# Shaping a minibinder against a Hyphomicrobiales glycosyl transferase

The target is a glycosyl transferase from Hyphomicrobiales, or possibly one domain of it.

Target sequence: MPDFKTWLRAPFVWRARALDRAVAGRDVPTLAVVAIFREEAPFLDEWLRFHEGVGVGHFYLYNNFSTDDFREVLAPWIARGLVTLTDWPVEVGQLPAYRHCIRRHRLDAKWMAFIDIDEFLFSPAADKVTDVLGRFAGAPAVGVFSPYFGSAGHEQRPPVPITRAFTRRSPLSKISAKTIANPRWIRAIRNVHLYKYWHGETIDTQGRPFDGDRPVLDLLRLNHYWSRSLSDLQTKIQRGDASTPVPRDSDWHFAAEKDMNAEEDTSILPVLEKVFGTAERSAATPAAR

Starting binder: MTLKEQIEKLFDKYILKYQNENKKLFYKITSAYDDFQDDEDESPLGAAAFLFAAEDLLSESKDGYELVENMYDELDDYIDSLPD

A model of the two together, with the target as the first chain:
Amino acid sequence: MPDFKTWLRAPFVWRARALDRAVAGRDVPTLAVVAIFREEAPFLDEWLRFHEGVGVGHFYLYNNFSTDDFREVLAPWIARGLVTLTDWPVEVGQLPAYRHCIRRHRLDAKWMAFIDIDEFLFSPAADKVTDVLGRFAGAPAVGVFSPYFGSAGHEQRPPVPITRAFTRRSPLSKISAKTIANPRWIRAIRNVHLYKYWHGETIDTQGRPFDGDRPVLDLLRLNHYWSRSLSDLQTKIQRGDASTPVPRDSDWHFAAEKDMNAEEDTSILPVLEKVFGTAERSAATPAAR
Amino acid sequence: MTLKEQIEKLFDKYILKYQNENKKLFYKITSAYDDFQDDEDESPLGAAAFLFAAEDLLSESKDGYELVENMYDELDDYIDSLPD
């Protein structure tokens, strides 16, 4: 065989196709989200409500050493059957959590998005993310570009939703990405951004091979509220030293945050209007405890 | 490294220690393993039959999902080591 890799992969391609046919006959969510979290109780409810509003049908959440009241926050979501909560006391546990979720649930959703609690997935061109995912069915995954949002100068978290409070972002020359994938096609996960597949590759929303140096934000976006307020950023940095009494040096993080306020970006607001209406504009985000 | 050598490595490393945990699935895996090791053509279908059976056994064990992921990480390394 001139291409031994293709020959070796063939049985796995056949299995992935068979699993896709089985899922096509099932009543499962079009989109599920997979996320690991630590100490995010103040932010979970807004994030869940937003993503349910844009079409996410299930959430696989991995608790990684949280000590706050996240269980009380998640309880109504679990009771509705929308959240599967797994306690995940695993050091460097994010990729292991993603792999665990894929192995257990690859037949339980058509697509999985692998995002963080400070990241908000939406379409600037449609009311729901699920309205555009069908365009990508010929590929194993679509990469979603993720601009960084800073504090917009807020020392403390304003009494409004995260998505309304933090409206300034980094230049698009400094942009990240995350993956929405068909979990049946994933061969390997070696980083949080892009994966390997039994066949095909990650595409951008224009159907081209994904290229991190060519941002495309037309059909899908992932706003990364990296710092939230400056006080939220300080709290996040201090938590990283729970095993030692010495605070970590934060100069790098605050220097990076300064670069995340270069440009005004309110592209998420029309989606908030379509999904939640004006009532969400007056709602306060729960304060950190 | 040949495909047979890679499959033998995975069997020895990940499967042998489970011989008493689920005897029915273990015998299925050893049958698939032996069939592949006896196959002079080194068919990917035979290797996959072993790998799918191994995945089933490990998925039923308490800690087996992590072992499944480690096994597939090594397979991924093997695939990447091959010429394009």

All structures and binding effects described here come from computer prediction, not from experiments at the bench.

## Helix 4 and the target's arginines

Round 1 changes the binder's Leu51→Ile and Glu69→Asp, and computed binding goes up. Ile51 rests on the target's Phe12 just as leucine did. Asp69 keeps glutamate's contact with the target's Arg99 and adds a salt bridge to Arg103, perhaps because the shorter side chain places its charge better. The pair becomes the incumbent, the design to beat, though neither change is tested alone.

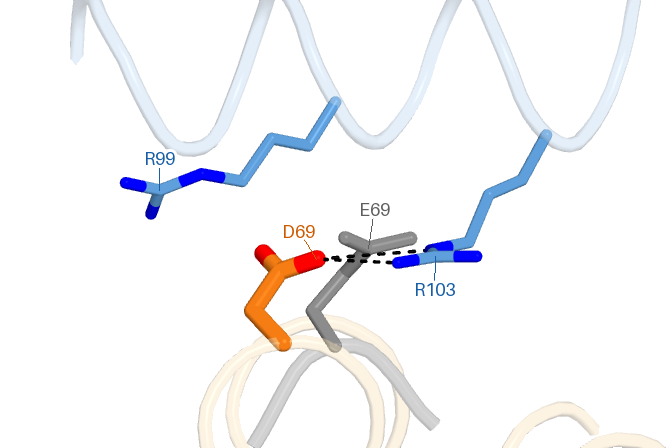
Glu69→Asp beside the target's Arg99 and Arg103, with the old side chain gray, the new one orange and target residues blue. Throughout, dashed lines are the polar contacts of just the one model drawn; the text counts only contacts that most of the models share.

In round 2, Ser43→Asp with Tyr72→Val ranks far lower. Ser43 only grazed the target's Trp7, and aspartate finds no lasting partner. Tyr72 lay against the target's Phe12 and Trp198 and hydrogen-bonded to Arg15, whereas little valine reaches only Trp198. Losing the ring is the likelier cause, and the incumbent stays.

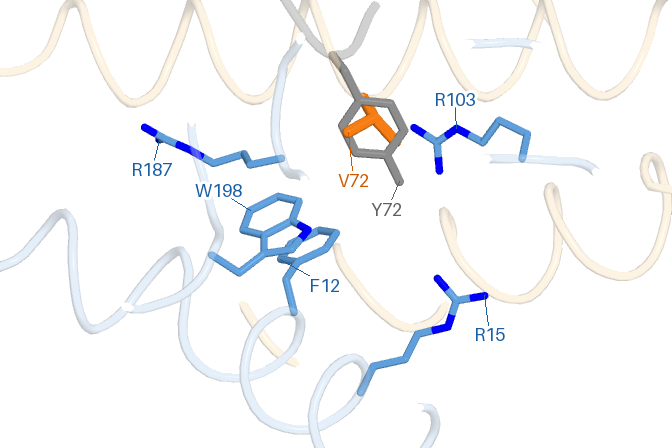
Tyr72→Val with the target's Phe12, Arg15, Arg103, Arg187 and Trp198.

Round 3 tries Asp76→Glu and Asp77→His, and predicted binding is much weaker. Asp76 formed salt bridges with the target's Arg187, Arg190 and Lys196; the longer glutamate pairs with Arg9 and Arg187 instead. His77 gives up aspartate's bridge to Arg190. The binder's Asp80 picks up that arginine, apparently without making up the loss, and both changes are dropped.

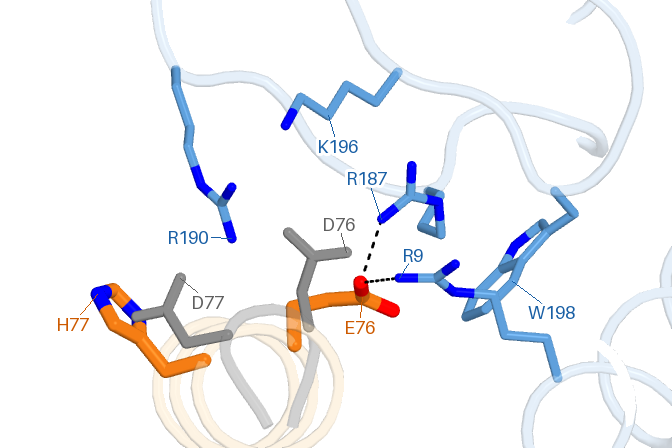
Asp76→Glu and Asp77→His among the target's Arg9, Arg187, Arg190, Lys196 and Trp198.

## The patch around the target's Pro11 and Phe12

Round 4, Ala48→Phe plus Val68→Tyr, yields a far poorer predicted binder and is discarded. Ala48 sat against the target's Pro11 and Phe12, and Val68 against Arg103. Large rings may not fit these spaces, but the variant cannot be placed reliably enough to tell.

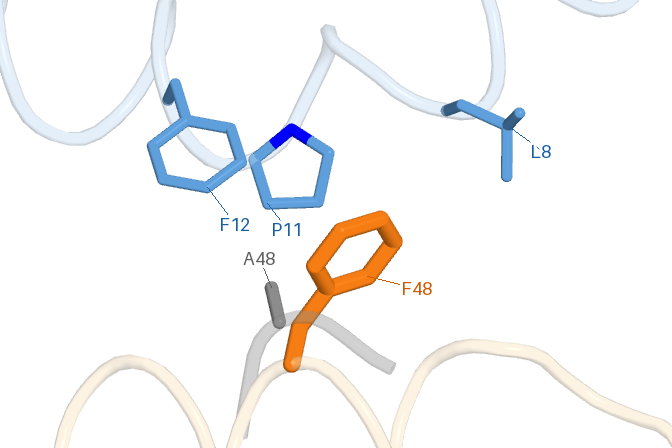
Ala48→Phe near the target's Leu8, Pro11 and Phe12.

Phe52→Asn and Ile79→Leu come next, in round 5, and computed binding goes down sharply. Phe52 covered the target's Phe12 and Arg15. Polar asparagine hydrogen-bonds to Arg15 but leaves Phe12, as does the binder's Tyr72. Leu79 keeps isoleucine's contact with the target's Leu8, trading packing on Lys5 and Arg9 for Arg187 and a backbone hydrogen bond to Lys5. Poorer coverage of Phe12 is a plausible cost, and neither change is kept.

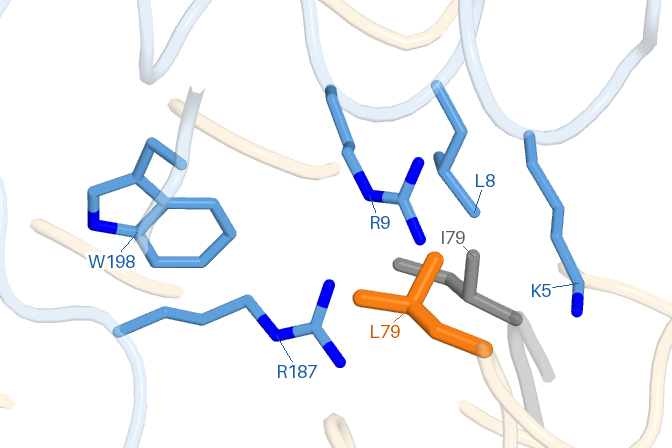
Ile79→Leu with the target's Lys5, Leu8, Arg9, Arg187 and Trp198.

Round 6 pairs Pro44→Lys with Leu45→Arg, which is predicted to weaken binding greatly. Between them, the original helix 3 residues touched the target's nonpolar Trp7, Leu8, Pro11 and Trp14. Positive charges probably suit this greasy patch badly, especially on so basic a surface. No trustworthy pose emerges, and the incumbent holds.

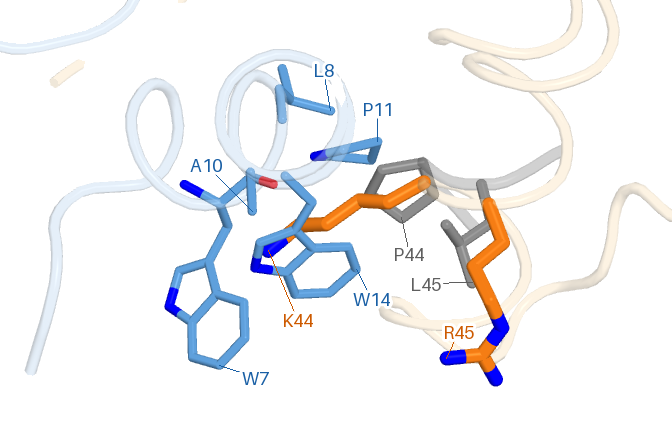
Pro44→Lys and Leu45→Arg by the target's Trp7, Leu8, Ala10, Pro11 and Trp14.

Round 7 makes a single change, Leu75→Phe, and ranks higher. Both side chains meet the target's Phe12, but a broad ring may fit against it better. Contacts shift elsewhere on helix 4, too. Glu66 reaches the target's Arg99, while Asp69 touches Ala188 and hydrogen-bonds to the backbone of Ile189. Tyr72 leaves Phe12, and Asp76 and Asp77 release the target's Arg190, so those contacts seem dispensable here. Phe75 joins the incumbent.

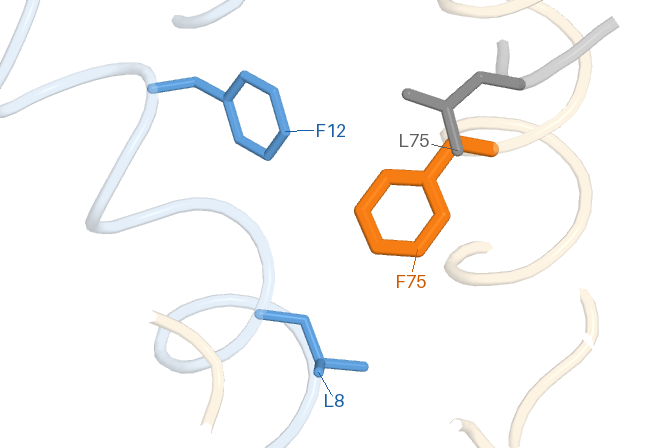
Leu75→Phe next to the target's Leu8 and Phe12.

With Phe52→Tyr in round 8, predicted binding is weaker. Tyrosine keeps the contacts with the target's Phe12 and Arg15 and adds a hydrogen bond to the backbone of Pro11, while the binder's Tyr72 returns to Phe12. These contacts don't explain the decline, though partly burying a hydroxyl may cost more than the bond repays. Phe52 stays.

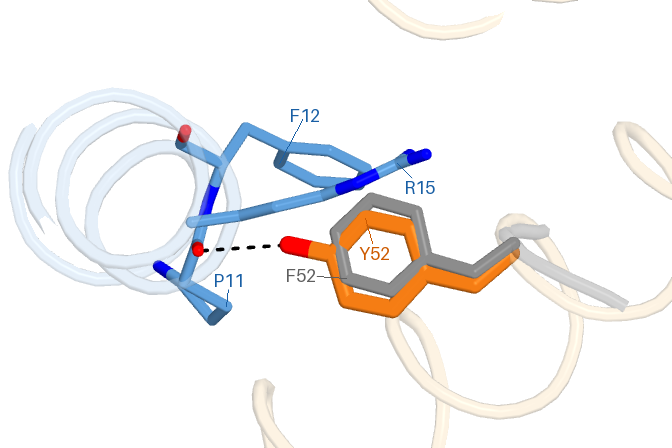
Phe52→Tyr with the target's Pro11, Phe12 and Arg15.

## Around the target's Trp88, Arg99 and Arg103

Round 9 combines Ile51→Leu, a return to the starting residue, with Lys62→Met, giving a better predicted binder. Position 51 still touches the target's Phe12. Lys62 had no stable partner, but methionine lies against the target's Trp88, a natural match for a flexible nonpolar chain. The binder's Tyr72 also regains Phe12 and loses its hydrogen bond to Arg15. Met62 is the likelier contributor, although it is not isolated, and both changes carry forward.

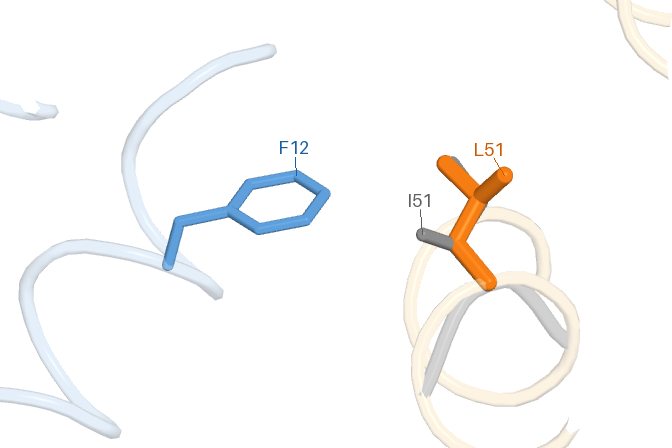
Ile51→Leu against the target's Phe12.

Round 10 reverses a charge with Glu66→Arg, and computed binding goes down steeply. Glutamate rested on the target's Arg99; arginine merely brushes Val90, Glu91 and Pro96. The binder's Asp69 loses its hold on the target's Ala188, Ile189 and Arg190, even as Asp76 and Asp77 recover their bridges to Arg190. Repulsion from Arg99 may be nudging the helix aside. The incumbent keeps Glu66.

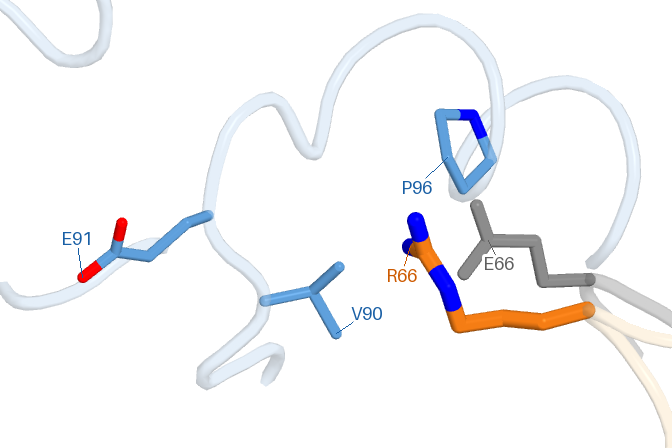
Glu66→Arg near the target's Val90, Glu91 and Pro96, with the old binder overlaid on the new pose.

Val68→Gln, in round 11, ranks lower and is set aside. Valine nestled against the target's Arg103, and glutamine makes no consistent contact. The binder's Glu55 also loses its bridge to Arg103, and Pro44 slips off the target's Pro11. A compact nonpolar side chain may help hold that arginine in place.

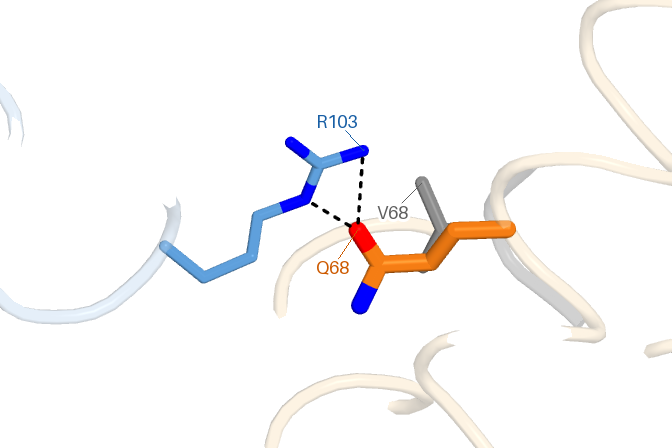
Val68→Gln beside the target's Arg103.

## The outer surface and the ends of the binder

Round 12 brings the binder's Glu8→Lys and Glu74→Asp, and predicted binding is essentially unchanged. Neither position holds a contact with the target before or after, which probably explains why even a charge reversal is tolerated. The incumbent remains.

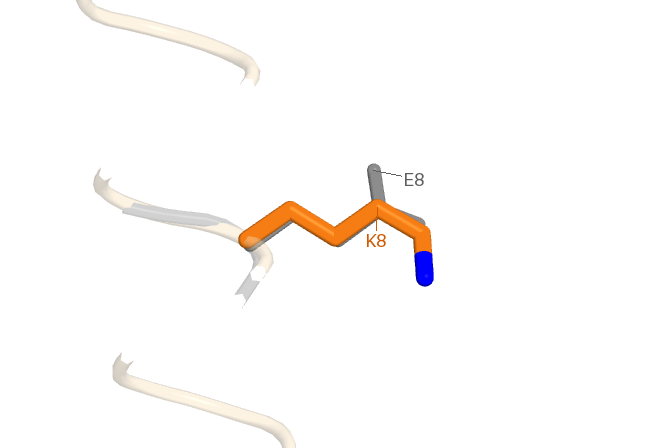
Glu8→Lys, with no target residue near enough to draw.

In round 13, Glu55→Met with Leu82→Arg is predicted to weaken binding severely. Glu55 bridged the target's Arg15, Arg103 and Arg106, which neutral methionine cannot do. Leu82, in the binder's tail, lay on the target's Phe4 and made a backbone hydrogen bond to Lys5. Either loss could matter, but the variant's pose is too uncertain to say, and it is dropped.

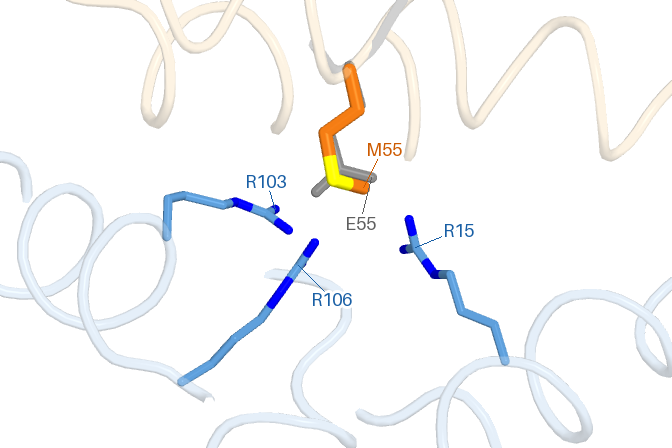
Glu55→Met with the target's Arg15, Arg103 and Arg106, the variant overlaid on the earlier design's pose.

Round 14, Leu3→Gln and Val68→Leu, ranks much lower and is not kept. On helix 1, Gln3 still touches the target's Leu8, though a polar group is a less natural partner. Leu68 loses the target's Arg103, as glutamine did, hinting that valine's shape matters as well as its greasiness. Gln3 may share the blame.

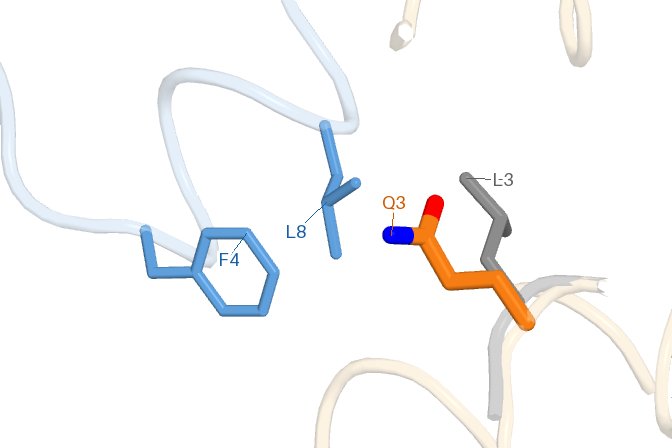
Leu3→Gln near the target's Phe4 and Leu8.

## The target's Phe12, Arg15 and His100

Round 15 tests Phe52→Leu and Tyr65→Leu, and the design ranks about level. Leu52 still touches the target's Phe12 and Arg15, and Leu65 still meets Arg99, His100 and Arg103. Elsewhere, the binder's Leu82 gains packing on the target's Lys5, while Pro44 and Asp69 lose theirs on Pro11 and Arg99, respectively. Neither ring appears essential, but the incumbent stands.

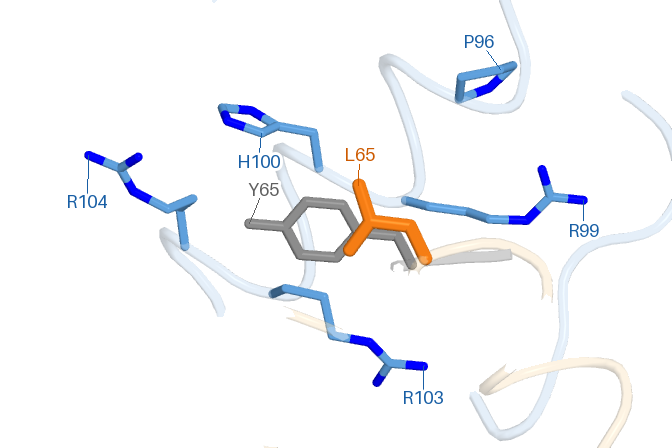
Tyr65→Leu among the target's Pro96, Arg99, His100, Arg103 and Arg104.

After Ala48→Leu and Phe52→Ile in round 16, predicted binding is far weaker. Leu48 keeps the target's Pro11 and Phe12 and extends to Arg15. Ile52 retains only Arg15, and the binder's Tyr72 loses Phe12 too. Crowding at 48 or isoleucine's different branching could be responsible, and both changes are dropped.

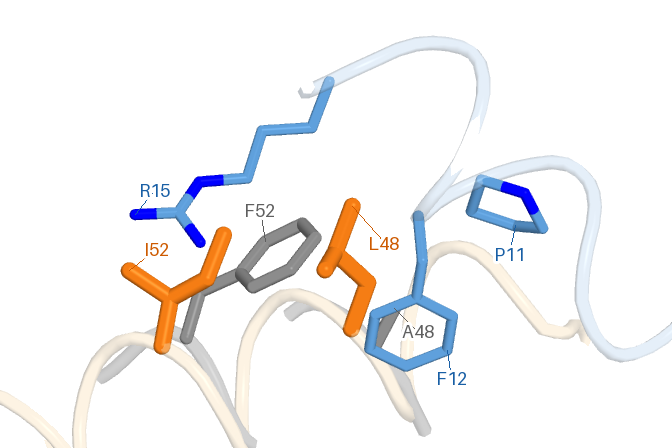
Ala48→Leu and Phe52→Ile with the target's Pro11, Phe12 and Arg15.

## What this target wants

The best design is the incumbent from round 9, carrying Lys62→Met, Glu69→Asp and Leu75→Phe. It is a far better predicted binder than the start, and its interface is modelled with confidence.

Final binder: MTLKEQIEKLFDKYILKYQNENKKLFYKITSAYDDFQDDEDESPLGAAAFLFAAEDLLSESMDGYELVDNMYDEFDDYIDSLPD

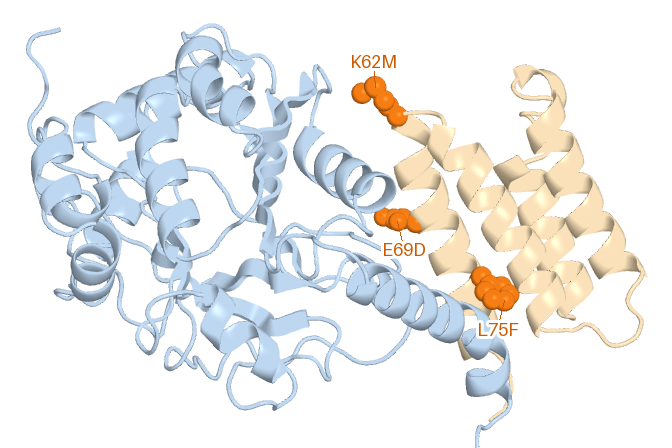
The final complex, with the target pale blue, the binder pale orange and side chains that differ from the start as orange spheres.

The predictions favor a snug hydrophobic shell around the target's Phe12, built from the binder's small Ala48, Leu51, Phe52, Tyr72 and Phe75. Leucine appears acceptable at 52 and 65, at least together. Nonpolar Pro44, Leu45, Ile79 and Leu82 cover the target's stretch from Phe4 to Pro11, while Met62 meets its Trp88 and compact Val68 its Arg103.

Around that core, they favor acids facing the target's positive charges: the binder's Glu55 toward Arg15, Arg103 and Arg106, Glu66 and Asp69 near Arg99, and Asp73 and Asp76 toward Arg187 and its basic neighbors.

The clearest things to avoid, each modelled alone, are arginine at binder position 66, glutamine at 68 and tyrosine at 52. Paired changes also argue, less directly, against bulk at 48 or 68, shrinking Tyr72, removing Glu55's charge, altering Asp76 and Asp77 together, and placing positive charges on the nonpolar patches.